A phenylalanine, on a strand flanked by helices, marks this site on a bacterial type II toxin of the RelE/ParE family. The binder is a nanobody, numbered sequentially rather than by an antibody scheme. All complexes here are modeled, and all binding outcomes are predicted from them, not measured.

Target sequence: MSEDSNYQIVFSPQARKAFQKLPKKVQQRLDAKIILLAENPRPPGVVALQGYLGLLRLRVGNYRVIYQVEDDRLLVIVIKVAHRRDVYRRKN

Starting nanobody: QVQLVESGGGLVQPGRSLRLSCAASGYEYDFPTMAWYRQAPGKQRELVASISISGLTKYADSVKGRFTISRDNGKNTVYLQMNSLKPEDTAVYYCNVYSKRYWGQGTQVTVSS

Folding the sequences together gives this model.
């Protein structure tokens, strides 16, 4: 694993809490895809989230992972994890 | 900036057990992968075990069946239960959050008769 391709991945507190509420099998599927962002933070099929500068979206089945990449720090921050029907909803 | 504080090392006889702990702090972020490495004098630092936020684990072959990694979700704390310790397990043990930039002082484990 080269130093230039190993991004540090972290979860925001909100993303961690949402992640931990998901069924265990879903957590494992998401975890497997999220860890790949350490090697390539912009894999094929990732899209910029419209209206939110600097946010990217990774699709995993019916789930969406919203994250930010800070290349100068080699950092990937997972901001939101949700089912596709909930990813854009305002809670209040 | 991340701070890593390892603890739980010591001098033990072969066949005994130790439990290491490490707390990661500095951010309000949770780390998806936490790991233990070890380094003996004159040798390269090597991965011992890793655990993902979902609980998926990986072990070096030399420690499988003897060591167990675990973590407290929400506390950024990782543990290493080391059973059936052997002299070749002697090393400074470092925890890591899958980053080449952040290391603590480590904790010394010495296994000797």
């Amino acid at each position: 694993m080269s130093e230039d391709s190993n991004y540090q991945i972290v979860f925001s507190p909100q993303a961690r809490k949402a992640f931990q509420k998901l069924p265990k099998k879903v957590q494992q599927r998401l975890d497997a895809k999220i860890i790949l962002l350490a090697e390539n933070p912009r894999p094929p099929g990732v899209v910029a989230l419209q209206g939110y500068l600097g946010l990217l979206r990774l699709r995993v089945g019916n789930y969406r992972v919203i994250y930010q990449v800070e290349d100068d720090r080699l950092l990937v921050i997972v901001i939101k994890v949700a089912h596709r029907r909930d990813v854009y909803r305002r809670k209040n | 900036q991340v701070q890593l504080v390892e603890s739980g090392g010591g001098l033990v006889q072969p066949g005994r057990s130790l439990r290491l702990s490490c707390a990661a702090s500095g951010y309000e972020y949770d780390f998806p992968t936490m790991a233990w490495y070890r380094q003996a004098p004159g040798k390269q630092r090597e991965l011992v075990a890793s655990i993902s936020i979902s609980g998926l684990t990986k072990y070096a072959d030399s420690v499988k069946g003897r060591f167990t990694i675990s973590r407290d979700n929400g506390k950024n704390t990782v543990y290493l239960q080391m059973n059936s310790l052997k002299p070749e397990d002697t090393a400074v043990y470092y925890c890591n959050v899958y980053s080449k930039r952040y290391w603590g002082q480590g904790t010394q484990v010495t296994v000797s008769s």

At the start, the binder's CDR1 lies along target residues Gln8 to Ser12, including that phenylalanine, Phe11, while CDR2 meets the helical residues Phe19 and Asp31. Every edit is made to the binder's parent sequence, the best so far.

## Design 1: E28D+S99D

Binder Glu28 has no stable target contact, and Ser99 only grazes target Gln8. The E28D+S99D variant should bind less tightly than the parent sequence, by prediction. The model cannot place it reliably, and the sparse original contacts do not explain why.

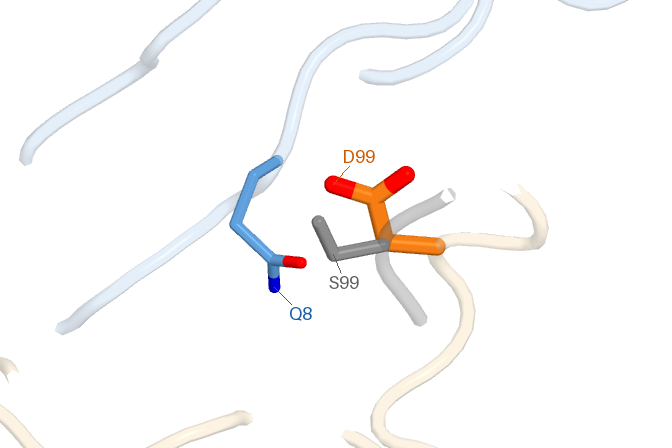
S99D beside target Gln8, with the old side chain gray, the new one orange and target residues blue. Dashes in these pictures mark polar contacts in a single prediction; the text counts only contacts that most of the models share.

## Design 2: D30N+V97G

Binder Asp30 forms a salt bridge with target Arg16 and a backbone hydrogen bond with Phe11; the Val97 backbone bonds to target Gln8. Applied to the parent sequence, D30N+V97G is predicted to disfavor binding. No dependable pose emerges. Asparagine lacks the bridge's negative charge and glycine may loosen CDR3, so either could be responsible.

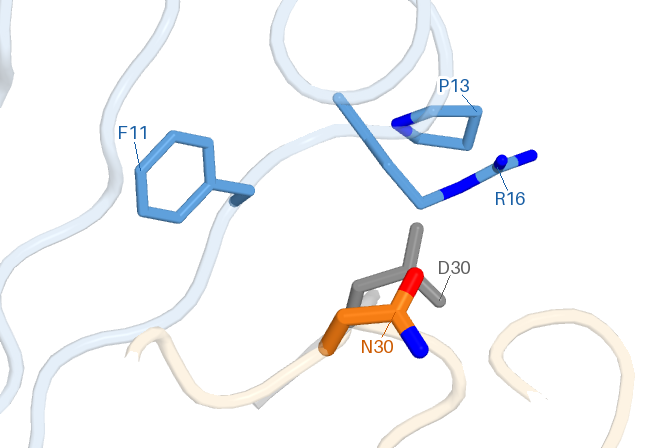
D30N with target Phe11, Pro13 and Arg16.

## Design 3: I53L+S99N

Binder Ile53 rests against target Phe11, Arg16 and Phe19, while Ser99 brushes Gln8. With I53L+S99N, the binder likely ranks above the parent sequence in predicted binding, and both edits are kept. Leu53 retains both phenylalanines, regaining Arg16 in later models. Asn99 lies against target Gln8 and hydrogen-bonds to it. Its longer reach or leucine's different branching may account for the gain.

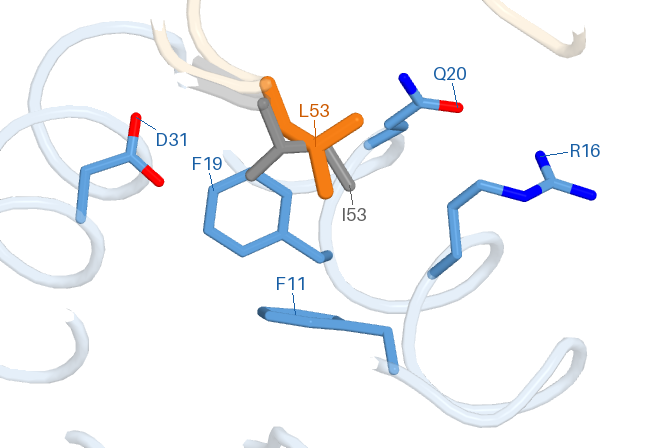
I53L with target Phe11, Arg16 and Phe19.

## Design 4: Y29I+N99R

Binder Tyr29 covers target Val10, Phe11, Ser12 and Ile77, and Asn99 bonds to Gln8. The Y29I+N99R variant is expected to bind far less tightly than the parent sequence. Its placement is uncertain. Losing the broad ring is a plausible cause, though arginine may also suit Gln8 poorly.

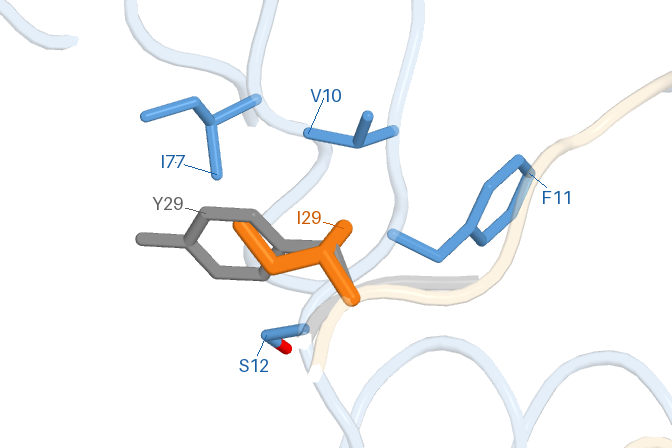
Y29I with target Val10, Phe11, Ser12 and Ile77.

## Design 5: F31L

Binder Phe31 lies over target Gln8 and Val10. Applied to the parent sequence, F31L strongly disfavors predicted binding. The model finds no convincing arrangement. Since leucine is also hydrophobic, this stretch of strand probably needs the ring's size and flatness.

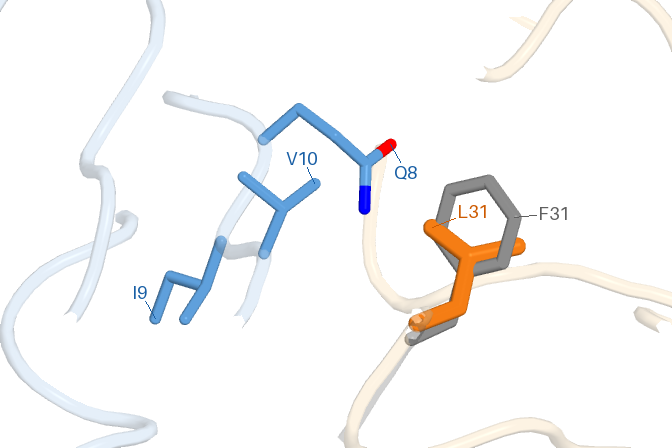
F31L with target Gln8, Ile9 and Val10.

## Design 6: Y29R+L53V

Binder Tyr29 spans the target patch around Val10 and Ile77, and Leu53 touches Phe11 and Phe19. With Y29R+L53V, the binder likely ranks far below the parent sequence in the predictions. No reliable complex results. Arginine brings charge to a largely nonpolar patch, and valine may be too short for the phenylalanines.

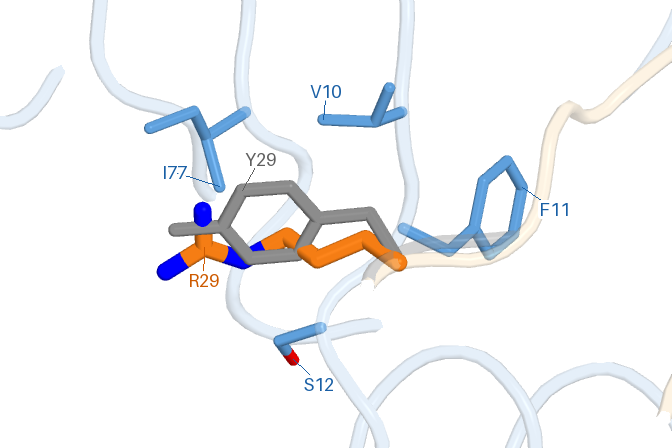
Y29R with target Val10, Phe11, Ser12 and Ile77.

## Design 7: Y29F+Y98F

Binder Tyr29 sits on the same patch, while Tyr98 contacts target Ile35 and Ala38. The Y29F+Y98F variant should, as modeled, bind less tightly than the parent sequence. Phe29 preserves the tyrosine's contacts, and Phe98 keeps Ile35 but loses Ala38. A ring at 29 seems to sustain the pose, but which missing hydroxyl matters is unresolved.

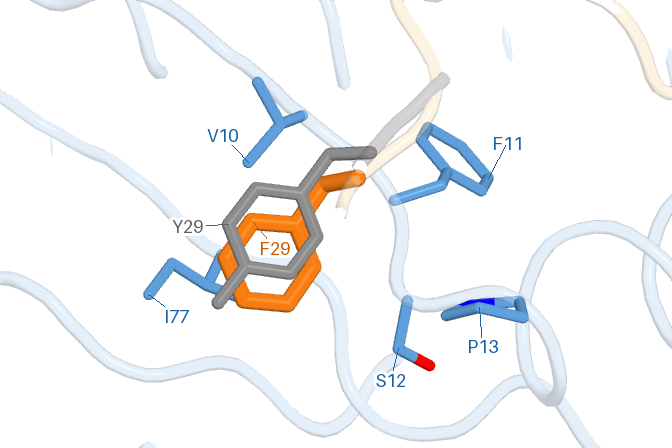
Y29F with target Val10, Phe11, Ser12 and Ile77.

## Design 8: S54T+Y98I

Binder Ser54 nestles among target Phe19, Gln27 and Gln28 and hydrogen-bonds to Lys24 and Asp31; Tyr98 meets Ile35 and Ala38. Applied to the parent sequence, S54T+Y98I is computed to disfavor binding strongly. The pose is doubtful. Threonine's extra methyl may crowd a snug site, although Ile98 could contribute.

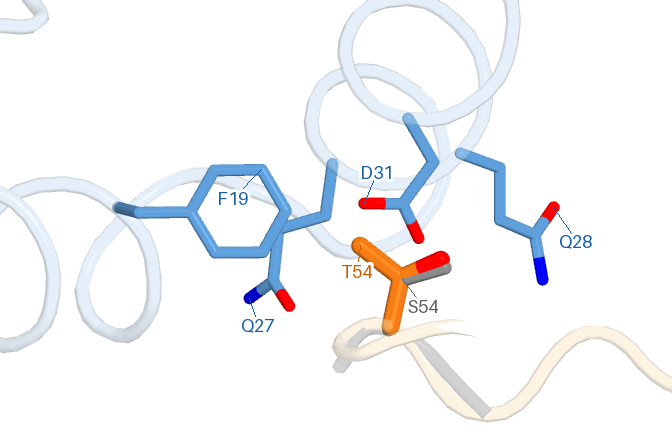
S54T, with the variant laid onto the earlier pose, near target Phe19, Gln27, Gln28 and Asp31.

## Design 9: D30G+N99A

Binder Asp30 pairs with target Arg16 and the Phe11 backbone, and Asn99 with Gln8. With D30G+N99A, the binder is predicted to rank far below the parent sequence. It has no trustworthy placement. Both polar side chains are gone, and glycine may also let CDR1 stray from the strand.

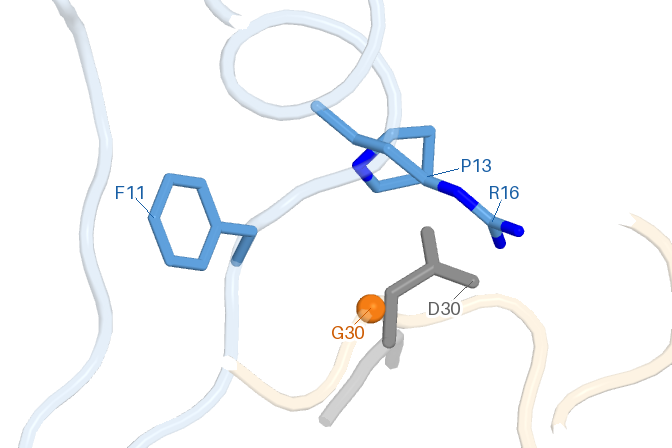
D30G with target Phe11, Pro13 and Arg16.

## Design 10: P32L

Binder Pro32 touches target Ile9 and Phe11. The P32L variant is expected to bind more tightly than the parent sequence, and it is carried forward. Leu32 keeps both contacts, reaches target Ile35 and forms a backbone hydrogen bond with Ile9. Proline has no amide hydrogen to donate, so leucine probably extends the strand pairing while covering more nonpolar surface.

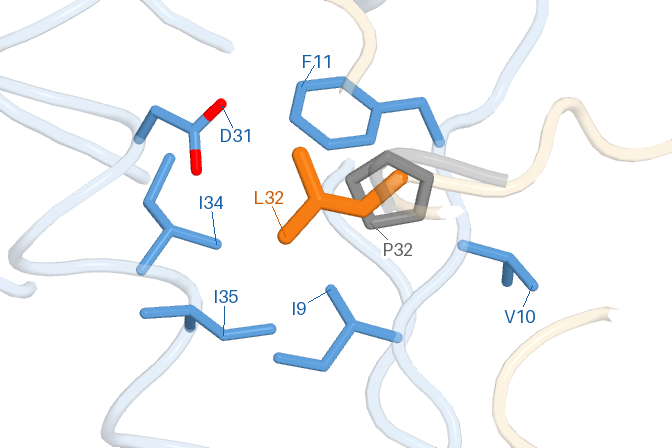
P32L with target Ile9, Phe11 and Ile35.

## Design 11: S52K+S54L

Binder Ser52 and Ser54 both hydrogen-bond to target Asp31, and Ser54 also bonds to Lys24. Applied to the parent sequence, S52K+S54L sharply disfavors modeled binding. Lys52 forms a salt bridge with Asp31, but Leu54, now against target Phe19, Gln20 and Gln27, loses the serine's bonds. Binder Leu53 also leaves Phe19, suggesting that added bulk displaces CDR2.

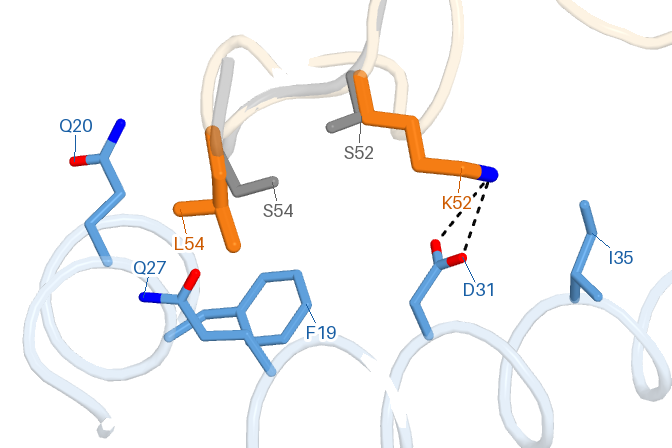
S52K+S54L, with the old binder laid onto the new pose, near target Phe19, Gln20, Gln27 and Asp31.

## Design 12: L53M+S54Y

Binder Leu53 contacts target Phe11, Arg16 and Phe19, beside Ser54 and its bonds to Lys24 and Asp31. With L53M+S54Y, the binder likely falls far below the parent sequence in predicted binding. The model settles on no credible pose. Every enlargement of Ser54 has fared badly, suggesting limited room, though each came with a second edit.

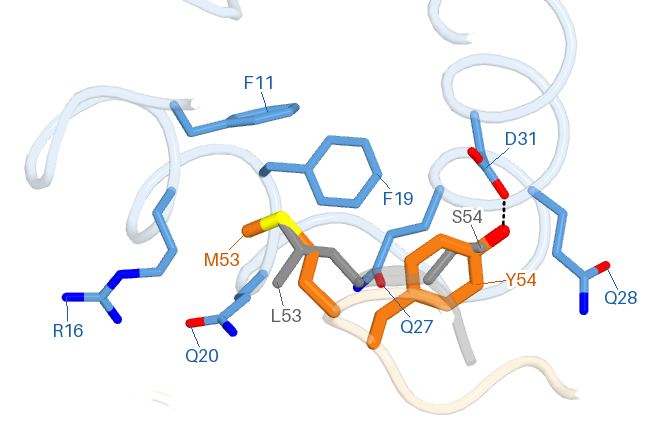
L53M+S54Y with target Phe11, Phe19, Gln27 and Asp31.

## Design 13: E28F+L53R

Binder Glu28 skims target Pro13, and Leu53 lies against Phe11, Arg16 and Phe19. The E28F+L53R variant should bind far less tightly than the parent sequence, according to the model. Phe28 settles on Pro13, and Arg53 keeps both phenylalanines and bonds to target Gln27. However, binder Ser54 loses Phe19 and its Lys24 bond. A long cation near target Arg16 may unseat the loop.

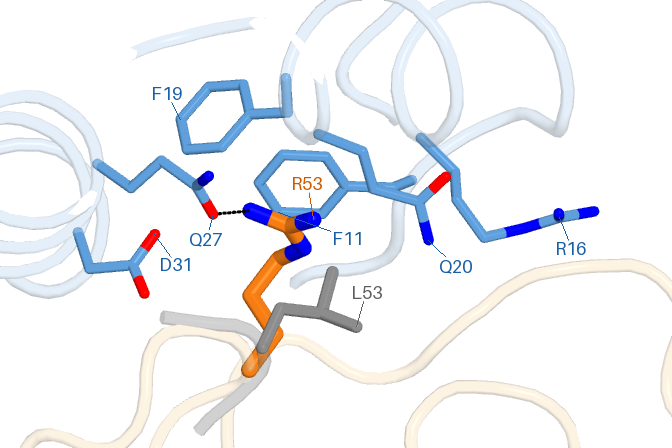
L53R with target Phe11, Arg16, Phe19 and Gln27.

## Design 14: V97M

Binder Val97 bonds to target Gln8 through its backbone. Applied to the parent sequence, V97M is predicted to be about binding-neutral, and it is not kept. Met97 makes the same bond, which presumably explains why the side-chain swap matters little.

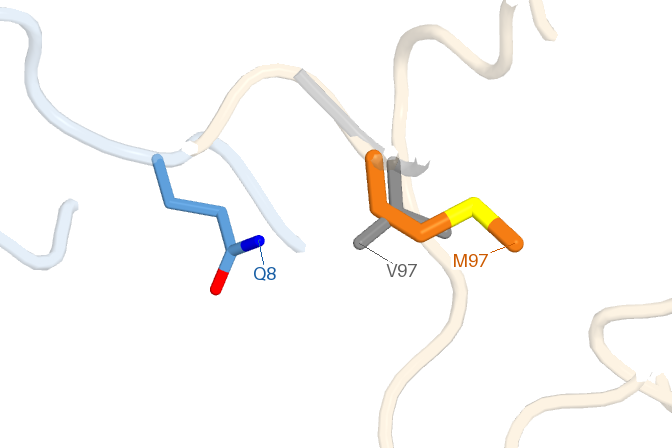
V97M beside target Gln8.

## Design 15: L32K+L53F

Binder Leu32 contacts target Ile9, Phe11 and Ile35, and Leu53 contacts Phe11, Arg16 and Phe19. With L32K+L53F, the binder's expected rank is far below that of the parent sequence. Both positions keep their partners, and Lys32 adds target Ile34 and a salt bridge to Asp31. Contacts alone do not explain the drop; burying a charge among isoleucines, or fitting a ring at 53, may be costly.

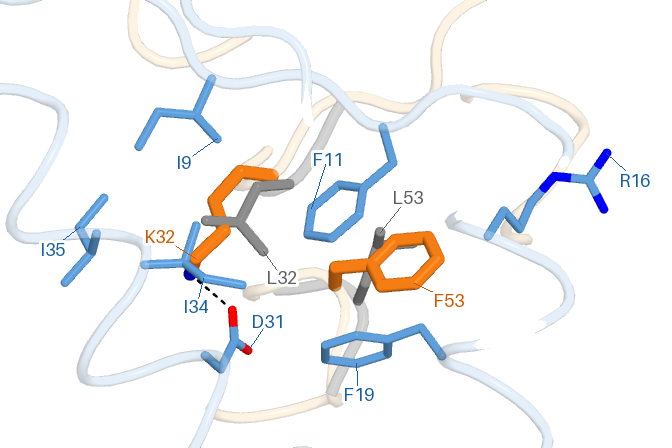
L32K+L53F with target Ile9, Phe11, Phe19, Asp31 and Ile35.

## Design 16: S52L+Y98G

Binder Ser52 hydrogen-bonds to target Asp31, and Tyr98 leans on Ile35. The S52L+Y98G variant is predicted to bind more tightly than the parent sequence and replaces it. Leu52 rests against Asp31, while Gly98 only brushes target Gln8. Binder Leu32 gains target Ile34 and Ser54 gains a backbone bond to Asp31, though Val97 loses its Gln8 bond. Closer seating on the helix may explain the gain, but neither edit is tested alone.

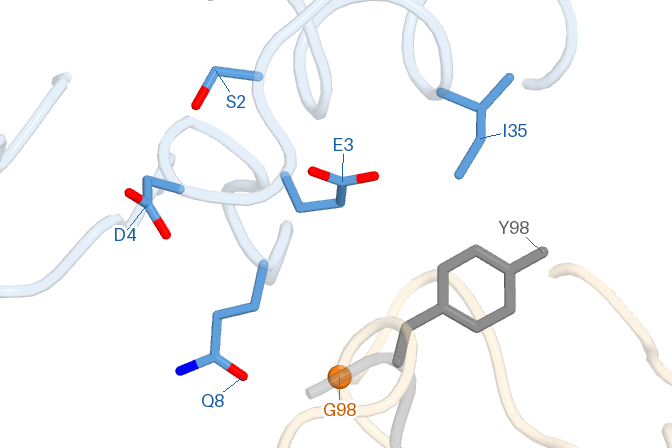
Y98G with target Glu3, Gln8 and Ile35.

## Design 17: L53Y

Binder Leu53 touches target Phe11, Arg16 and Phe19, with a backbone bond to Asp31. Applied to the parent sequence, L53Y disfavors computed binding. Tyr53 retains all of these, but binder Asp30 packs less closely with target Arg16, and framework Asn73 loses target Gln20. The larger ring probably nudges its neighbors away.

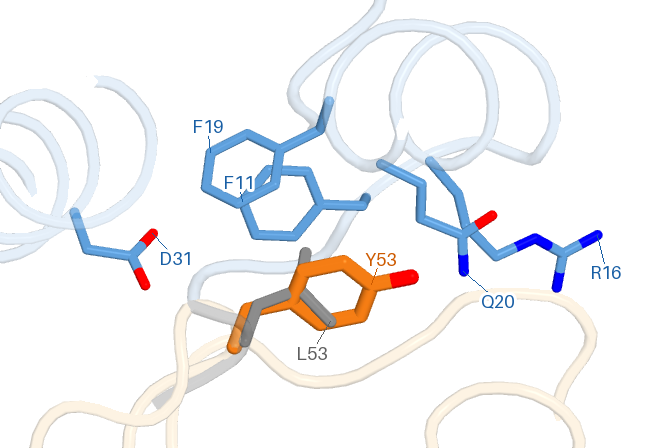
L53Y with target Phe11, Arg16, Phe19 and Asp31.

## Design 18: T33L+L56S

Binder Thr33 grazes target Ile35, and Leu56 lies against Gln28. With T33L+L56S, the binder likely ranks above the parent sequence in predicted binding, and both edits are kept. Leu33 and Ser56 touch those partners only lightly. Binder Val97 recovers its Gln8 bond, while Arg101 loses bonds to the backbone of target Arg73 and Leu74. These contacts offer no clear explanation.

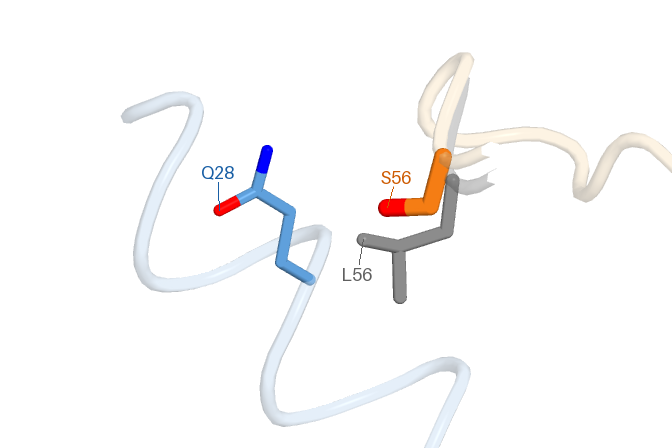
L56S beside target Gln28.

## What the target asks of a binder

The best design overall carries P32L+T33L+S52L+I53L+L56S+Y98G+S99N. It is predicted to bind far better than the starting nanobody, with a confidently modeled interface.

Final sequence: QVQLVESGGGLVQPGRSLRLSCAASGYEYDFLLMAWYRQAPGKQRELVASILLSGSTKYADSVKGRFTISRDNGKNTVYLQMNSLKPEDTAVYYCNVGNKRYWGQGTQVTVSS

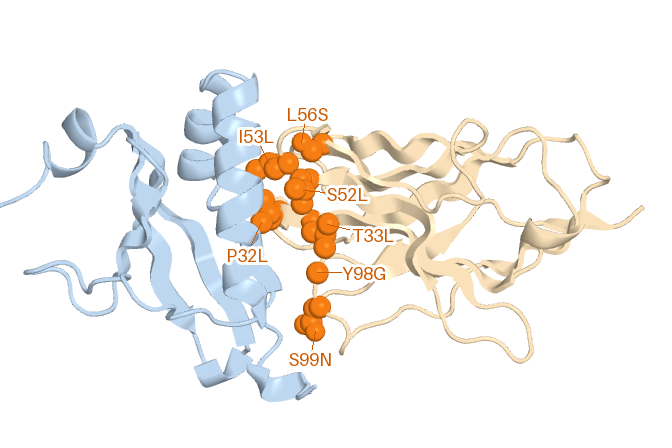
The final complex, with the target pale blue, the binder pale orange and side chains changed from the start as orange spheres.

The predictions favor a CDR1 that pairs backbone to backbone with target Ile9 and Phe11. Binder Tyr29 and Phe31 lay rings over target Val10, Asp30 answers Arg16, and Leu32 supplies both a backbone donor and a nonpolar side chain for Ile9, Ile34 and Ile35. In CDR2, they favor leucine at 53 against the target's two phenylalanines and a small serine at 54 bonding to Asp31. Leu52, Gly98 and Asn99, the last beside target Gln8, belong to successful pairs whose individual contributions are unknown.

The clearest things to avoid, each shown by a single edit, are proline at 32, leucine at 31 and tyrosine at 53. Paired edits also argue against losing the ring at 29 or the acid at 30, enlarging 54, and placing positive charge at 32, 52 or 53, even where it makes a new salt bridge or hydrogen bond.